The target is a CASTOR ACT domain-containing protein from Actinomycetes.

Target sequence: MNVGLTDLDDILKSLRVLNRGTYVYLPVEEVANLAEVLAVINEDEGSYAVAPAMVDVRIERFTCLTLDVHSALTSVGLTALVSTVLADAGIACNVIAGYYHDHLLVPEDKAEQAQALLAALPTKNR

Starting nanobody, numbered sequentially along the chain: DVQLQASGGGSVQAGGSLRLSCVASQNLYLFYTMGWYRQVPGSQRERVALINYRGAKLAGSVEGRFTISRDNAKNSIYLQMNNLKPEDSAVYYCRAFAESAYWGQGTQVTVSS

In silico complex, binder last:
Amino acid sequence: MNVGLTDLDDILKSLRVLNRGTYVYLPVEEVANLAEVLAVINEDEGSYAVAPAMVDVRIERFTCLTLDVHSALTSVGLTALVSTVLADAGIACNVIAGYYHDHLLVPEDKAEQAQALLAALPTKNR
Amino acid sequence: DVQLQASGGGSVQAGGSLRLSCVASQNLYLFYTMGWYRQVPGSQRERVALINYRGAKLAGSVEGRFTISRDNAKNSIYLQMNNLKPEDSAVYYCRAFAESAYWGQGTQVTVSS
Repeated sequence: MNVGLTDLDDILKSLRVLNRGTYVYLPVEEVANLAEVLAVINEDEGSYAVAPAMVDVRIERFTCLTLDVHSALTSVGLTALVSTVLADAGIACNVIAGYYHDHLLVPEDKAEQAQALLAALPTKNR
Repeated sequence: DVQLQASGGGSVQAGGSLRLSCVASQNLYLFYTMGWYRQVPGSQRERVALINYRGAKLAGSVEGRFTISRDNAKNSIYLQMNNLKPEDSAVYYCRAFAESAYWGQGTQVTVSS
């Protein structure tokens, strides 16, 4: 029975990266339907939603990459590994930890590169 | 660089209908949200309706009486106002939201009893 090291390796073997399209940050009062947002974050300066948007919108755009893994709730090191891989490539990454999955917001112009880097993780033997 | 032109206001008796129009100088896909706000003298503007590419939301006080719609080909949004009440009297403003808020000039709606 492998303990610790093989758990991350096993999670990486099952990892799928789902591209959920374009997302933006905007004040929560601008949201027409709150059931459709990824998150609402309440801060002292105000409340912002992370919401799906059209690719043409004139707001800074991100791509949401969802980590589709069977044991993401209890995995140790997955978020750190993913964030480090993207950081080493010079790609900004905003992590939103959901109850079921982690969701990564990356700049729209880096999304294809980010997805390719993450997709390569299951094939590494170390 | 965004201009919004609102029109369609006027005077009507209670129970009547009006349709407000707002034409944008830009393609509507550039905005996350467009909508209608209204203001009576001495009060803050209140949101009446919002619309984006995924749906629409009406204020509770106008739900069932007002409908918001958009026509991307005409760069326009509309507010259909049915069964108007005196408390609906206000200046109505079109608003678009993207990197910032853009406001049209208001159009007066007056509902007499």

All structures and outcomes here come from prediction, and none has been measured.

## Candidate 1: Tyr32Phe

With Tyr32Phe, the modelled interface deteriorates sharply from that of the parent, here the starting nanobody. The binder's Tyr32, in CDR1, rests against target Val24, Leu26, Ala51, Ala53 and Ile59. Phenylalanine should suit this hydrophobic patch, yet the candidate has no reliable pose. The contacts do not explain why losing the hydroxyl matters so much.

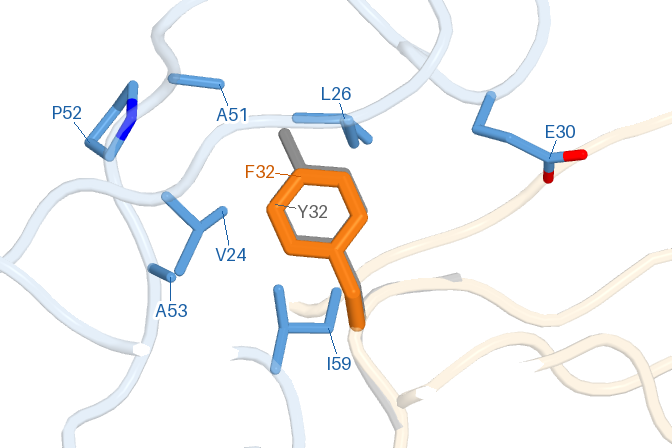
Tyr32Phe, with the old side chain gray, the new one orange, and target residues including Val24, Leu26 and Ile59 blue. These views use one predicted model apiece and draw its polar contacts as dashes; only those that persist from model to model count as bonds in the text.

## Candidate 2: Tyr32His + Leu50Asn

Tyr32His + Leu50Asn makes the modelled interface deteriorate severely. Histidine offers the hydrophobic patch a smaller, more polar ring, while asparagine replaces a CDR2 leucine that only grazes target Glu29, Glu30 and Val31. The binder cannot be placed with confidence, and the two effects cannot be separated.

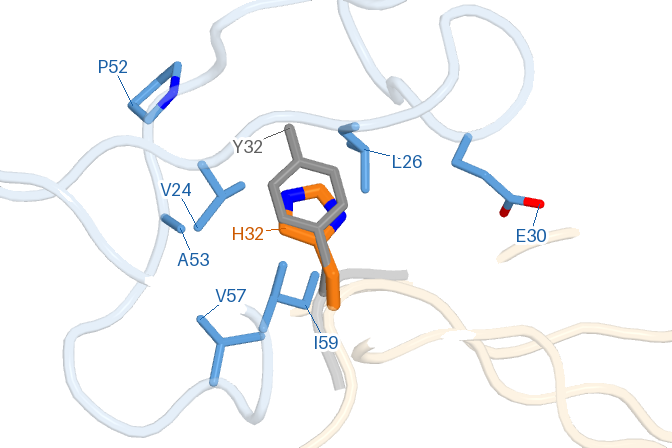
Tyr32His among target Val24, Leu26, Ala53 and Ile59.

## Candidate 3: Gln26Arg + Tyr32Leu

Under Gln26Arg + Tyr32Leu, the modelled interface deteriorates greatly, leaving no dependable pose. Leucine keeps binder position 32 hydrophobic but lacks tyrosine's reach and flat ring. Gln26, also in CDR1, brushes target Arg58, so an arginine there may add charge repulsion.

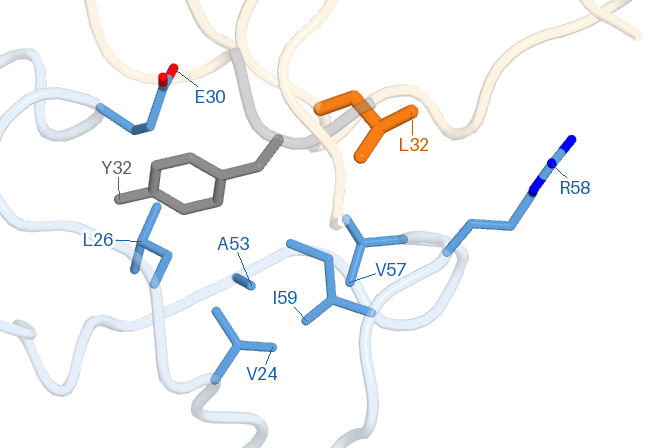
Tyr32Leu laid onto the parent's pose, near target Val24, Leu26 and Ile59.

## Candidate 4: Gly55Ile

Gly55Ile causes the modelled interface to deteriorate. The CDR2 glycine makes only glancing contact with target Ala32, and with isoleucine the pose becomes uncertain. A bulky, branched side chain may crowd this edge or strain the loop.

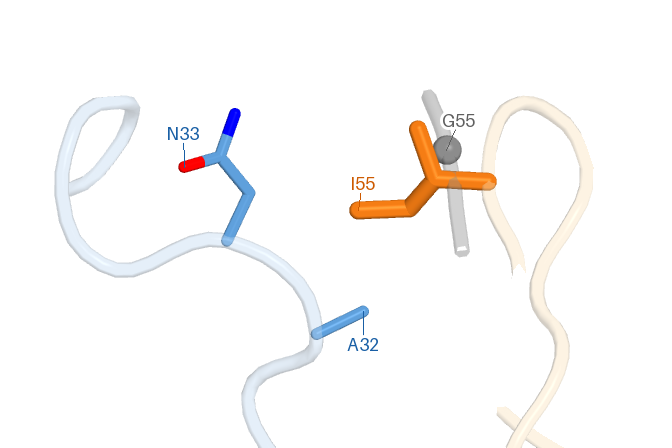
Gly55Ile beside target Ala32 and Asn33.

## Candidate 5: Tyr102Leu

After Tyr102Leu, the modelled interface deteriorates steeply. In the parent, this CDR3 tyrosine hydrogen-bonds to target Arg58. Leucine's side chain cannot make that bond, which may be why no convincing pose emerges.

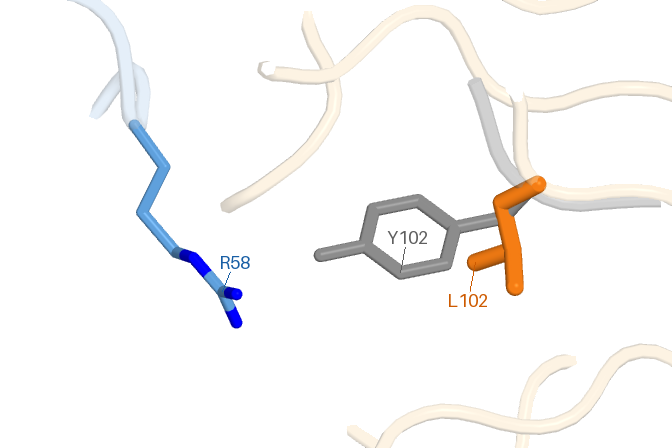
Tyr102Leu superimposed on the parent's pose, with target Arg58.

## Candidate 6: Tyr53Asp + Ala98Arg

With Tyr53Asp + Ala98Arg, the modelled interface deteriorates and the binder's placement is unclear. Aspartate removes a CDR2 ring that lies on target Ala53 and Met54 and hydrogen-bonds to the target backbone at Pro52 and Ala53. In CDR3, arginine puts a positive charge where alanine sat against target Arg58. Either could be responsible.

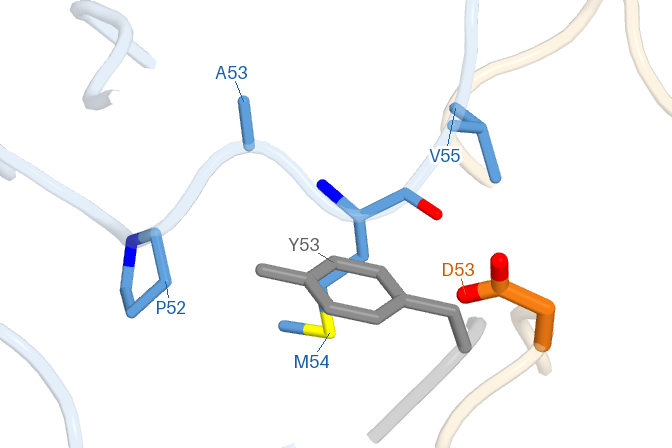
Tyr53Asp next to target Pro52, Ala53, Met54 and Val55.

## Candidate 7: Ala56Ser

Ala56Ser improves the modelled interface, and this candidate becomes the parent. Neither residue at this CDR2 position holds a steady contact with the target, so the contacts do not explain the gain. An indirect effect on loop shape is possible.

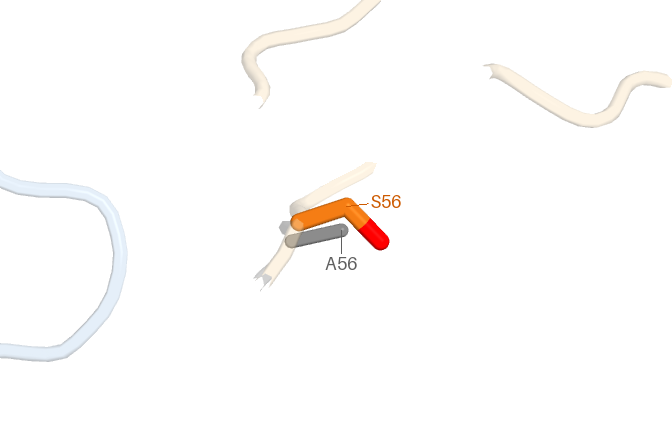
Ala56Ser, with no target residue near enough to draw.

## Candidate 8: Leu30Arg + Lys57Phe

Leu30Arg + Lys57Phe brings a large deterioration in the modelled interface, with no trustworthy pose. The parent's Leu30, in CDR1, leans on target Asp56 and Arg58 and shares a backbone hydrogen bond with the latter, so a new arginine could be repelled. Phenylalanine replaces a CDR2 lysine that scarcely reaches target Ala32, and its share is unknown.

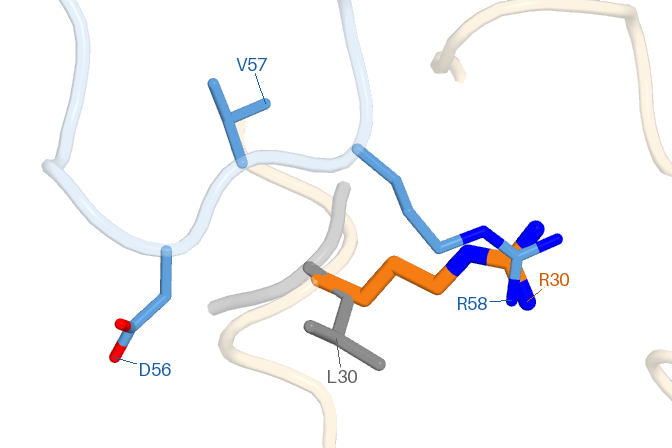
Leu30Arg laid onto the parent's pose, beside target Asp56, Val57 and Arg58.

## Candidate 9: Leu50Arg

Given Leu50Arg, the modelled interface deteriorates. Leucine skims target Glu29, but arginine finds no lasting partner despite its complementary charge. Elsewhere, binder Leu30 and Thr33 lose their hydrogen bonds to the target backbone at Arg58 and Glu30, and binder Tyr32 trades target Ala53 for Val55. New contacts, from binder Thr33 to the target's Glu30 side chain and binder Tyr53 to target Ala32, apparently do not compensate.

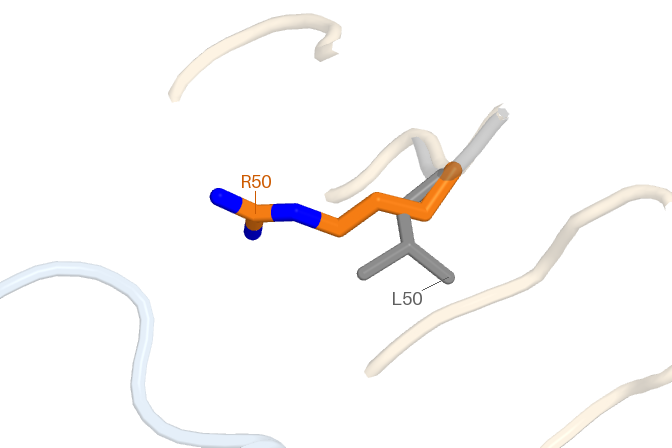
Leu50Arg with the parent laid onto the new pose and no target residue close enough to draw.

## Candidate 10: Asn52Tyr + Glu99Pro

With Asn52Tyr + Glu99Pro, the modelled interface deteriorates drastically and no pose is credible. Glu99, in CDR3, holds target Arg58 through packing, a salt bridge and a backbone-to-backbone hydrogen bond. Proline has neither the charge nor a backbone NH, making it a plausible cause, though tyrosine also adds bulk where CDR2 grazes target Ala32.

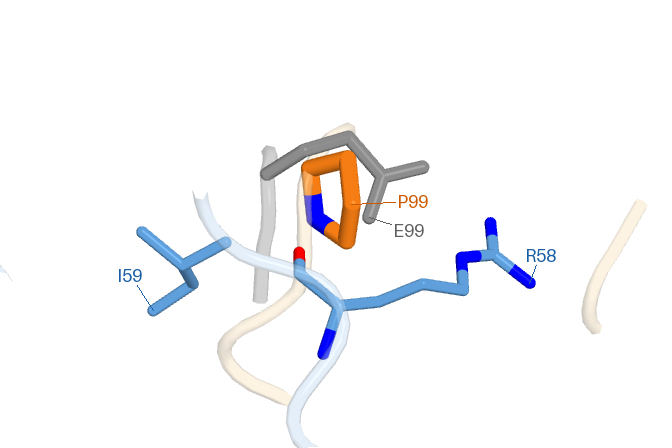
Glu99Pro superimposed on the parent's pose, near target Arg58 and Ile59.

## Candidate 11: Asn52Asp + Gly55Ser

Asn52Asp + Gly55Ser improves the modelled interface greatly, and both CDR2 mutations are carried forward. Ser55 gains a hydrogen bond to target Glu36, while Asp52, like the asparagine, only brushes target Ala32. Binder Leu50 settles against that alanine, although binder Tyr53 loses its bonds to the target backbone and binder Arg54 leaves target Pro52. A small hydroxyl donor suits a carboxylate, but neither mutation can be credited alone.

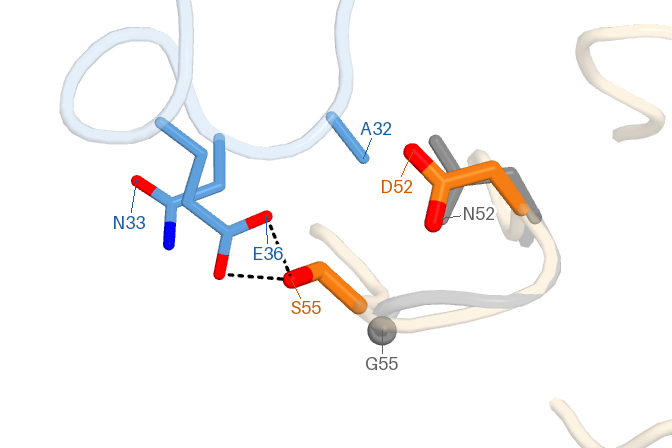
Gly55Ser and Asn52Asp with target Ala32, Asn33 and Glu36.

## Candidate 12: Asp52Asn + Tyr53Leu

After Asp52Asn + Tyr53Leu, the modelled interface deteriorates sharply. Tyrosine covers target Ala53 and Met54, whereas leucine reaches only Met54. The restored asparagine lightly touches target Ala32 and Glu36. Binder Leu50 loses its packing with target Ala32, though binder Leu30 gains some with target Arg58. The lost ring, the lost charge or both may matter.

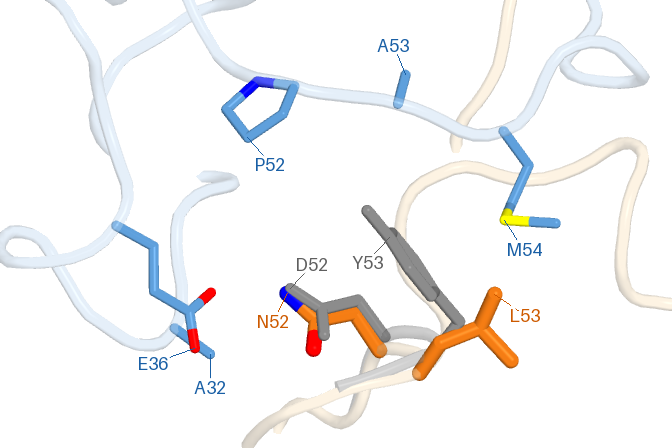
Tyr53Leu and Asp52Asn near target Ala32, Glu36, Ala53 and Met54.

## Candidate 13: Leu50Gln

Leu50Gln leaves the modelled interface about level, so the parent stays. Glutamine keeps leucine's contact with target Ala32 and adds a hydrogen bond to the backbone of target Glu29. Binder Asp52 and Tyr53 also gain bonds to the target backbone, while binder Leu30 leaves target Asp56. The extra bonds may only repay the cost of taking polar groups out of water.

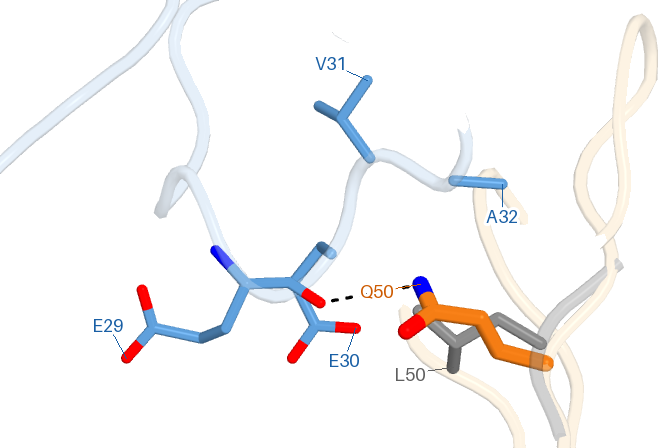
Leu50Gln alongside target Glu29, Glu30, Val31 and Ala32.

## Candidate 14: Thr33Ser

With Thr33Ser, the modelled interface improves, giving a new parent. This CDR1 serine keeps threonine's hydrogen bond to the backbone of target Glu30 and adds one to its side chain. Binder Tyr32 now also meets target Val31, and binder Asp52 bonds to the backbone of target Ala32. Dropping the methyl group may let the hydroxyl and its neighbours fit more closely.

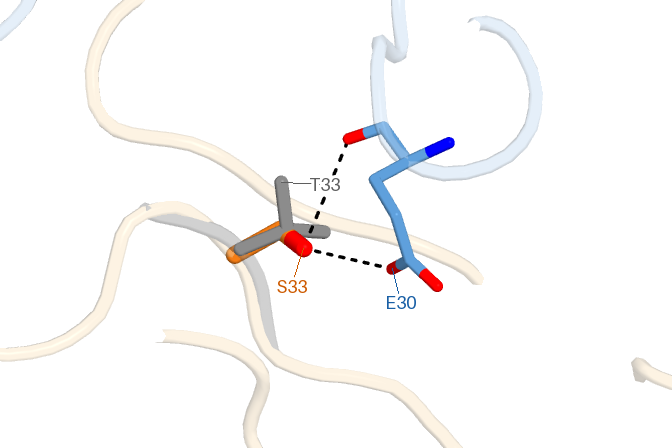
Thr33Ser with target Glu30.

## Candidate 15: Tyr32His + Asp52Glu

Tyr32His + Asp52Glu makes the modelled interface deteriorate heavily. Histidine keeps target Leu26 and bonds to the backbone of target Glu30, but gives up target Val24, Val31, Ala51 and Ala53. The longer glutamate retains the backbone bond to target Ala32 and presses against it and Val31, while binder Arg54 and Ser55 lose target Glu36. Poorer coverage of the hydrophobic patch probably contributes, although CDR2 is disturbed too.

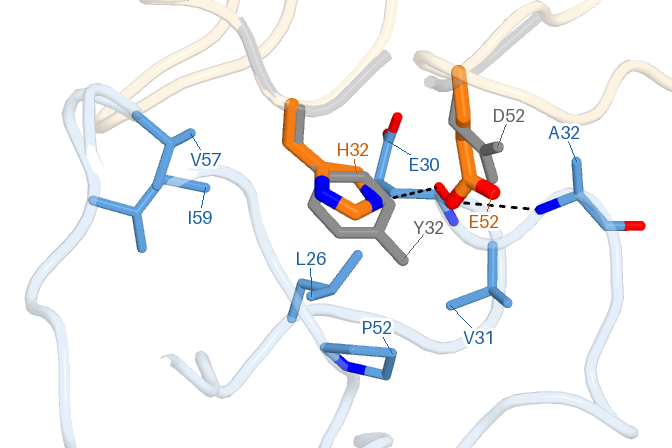
Tyr32His and Asp52Glu among target Leu26, Glu30, Val31 and Ala32.

## Candidate 16: Ser33Lys

Under Ser33Lys, the modelled interface deteriorates severely, without a reliable pose. Lysine might seem a natural partner for target Glu30, but serine bonds to that residue's backbone and side chain at close range. There is probably too little room for a long side chain.

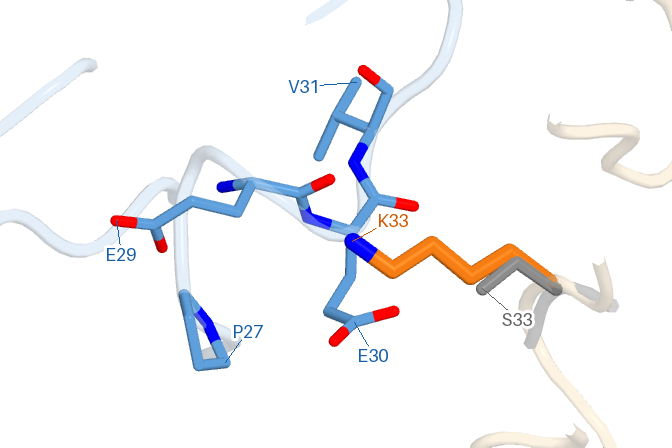
Ser33Lys laid onto the parent's pose, near target Pro27, Glu29, Glu30 and Val31.

## Candidate 17: Phe97Tyr

With Phe97Tyr, the modelled interface is essentially unchanged, and the parent is retained. Either CDR3 ring lies against target Leu26, Pro27, Glu30 and Ile59. The hydroxyl makes no new bond to the target, suggesting that the ring does the work.

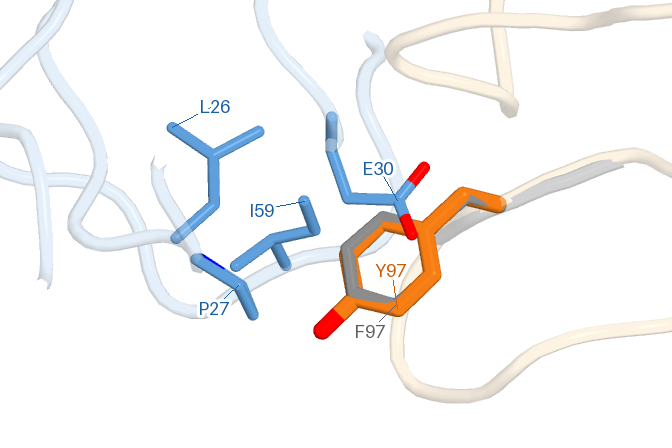
Phe97Tyr with target Leu26, Pro27, Glu30 and Ile59.

## Candidate 18: Leu30Val + Ser56Glu

Leu30Val + Ser56Glu holds the modelled interface roughly steady, and neither mutation is kept. Valine rests on target Arg58 instead of Asp56 and preserves the backbone hydrogen bond to Arg58, which may matter more than the exact packing. Glutamate, like serine, hardly touches target Ala32.

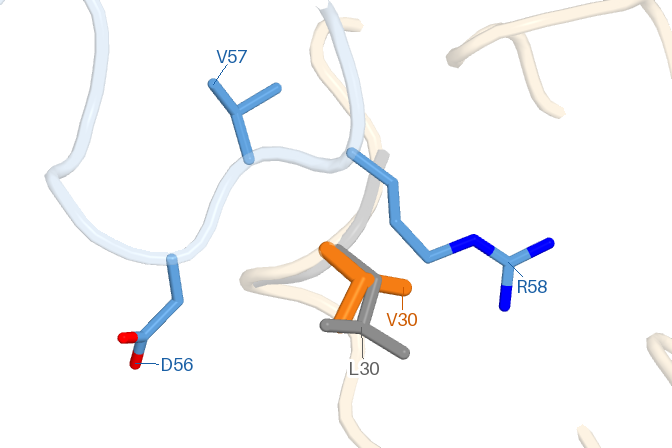
Leu30Val beside target Asp56, Val57 and Arg58.

## Candidate 19: Leu50His + Glu99Leu

After Leu50His + Glu99Leu, the modelled interface deteriorates steeply. Histidine preserves the packing with target Glu30 and Ala32 and adds a bond to the Glu30 backbone. Leu99 keeps the backbone bond to target Arg58 but loses the packing and salt bridge. Binder Asp1 also loses its bridge to that arginine, and binder Lys57 and Phe97 part from target Ala32 and Ile59, respectively. Lost charge pairing is the likelier cause, though it is not isolated.

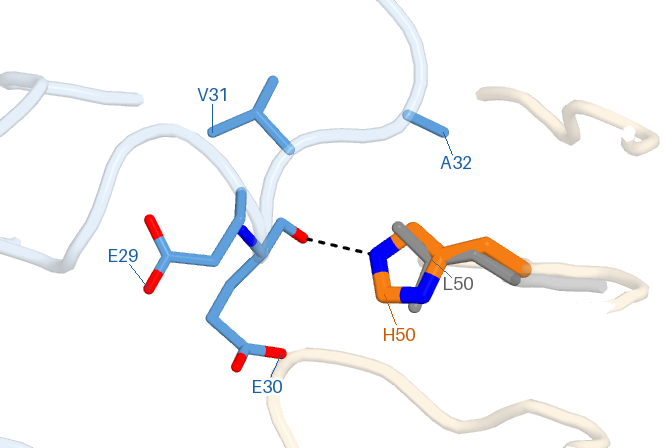
Leu50His near target Glu29, Glu30, Val31 and Ala32.

## The resulting design

The best design is candidate 14, carrying Thr33Ser + Asn52Asp + Gly55Ser + Ala56Ser. Its interface is confidently predicted and greatly improved over the start.

Final sequence: DVQLQASGGGSVQAGGSLRLSCVASQNLYLFYSMGWYRQVPGSQRERVALIDYRSSKLAGSVEGRFTISRDNAKNSIYLQMNNLKPEDSAVYYCRAFAESAYWGQGTQVTVSS

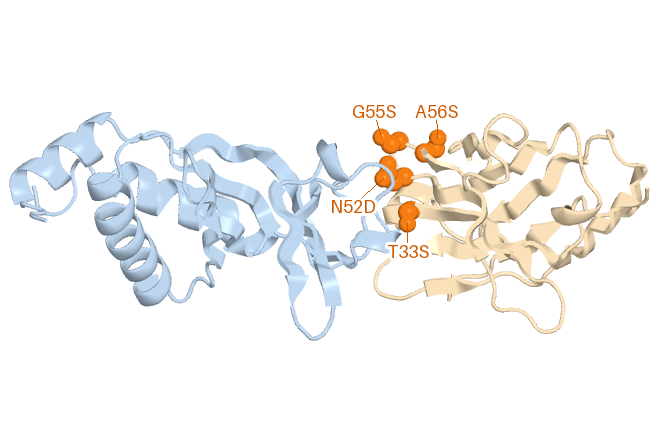
The whole complex, with the target pale blue, the binder pale orange and side chains that differ from the start as orange spheres.

## What the target wants

The predictions favor aromatic binder residues over the target's hydrophobic surface: tyrosine specifically at 32, against target Val24 and Leu26, and phenylalanine or tyrosine at 97, against target Pro27 and Ile59. Binder Tyr53 on target Met54 also appears useful, though it is only replaced in paired mutations.

Around target Arg58, they favor binder Tyr102, backbone hydrogen bonds from positions 30 and 99, and probably the negative charges of Glu99 and Asp1. Target Glu30 and Glu36 are well served by small hydroxyl side chains: binder Ser33, and Ser55 together with Asp52. Binder Ser56 is preferred to alanine, without a clear contact to explain it.

The predictions argue against replacing binder Tyr32, and against lysine at 33, arginine at 50, isoleucine at 55 and leucine at 102. Near this target's glutamates, short hydrogen-bond donors fare better than added long, positive side chains.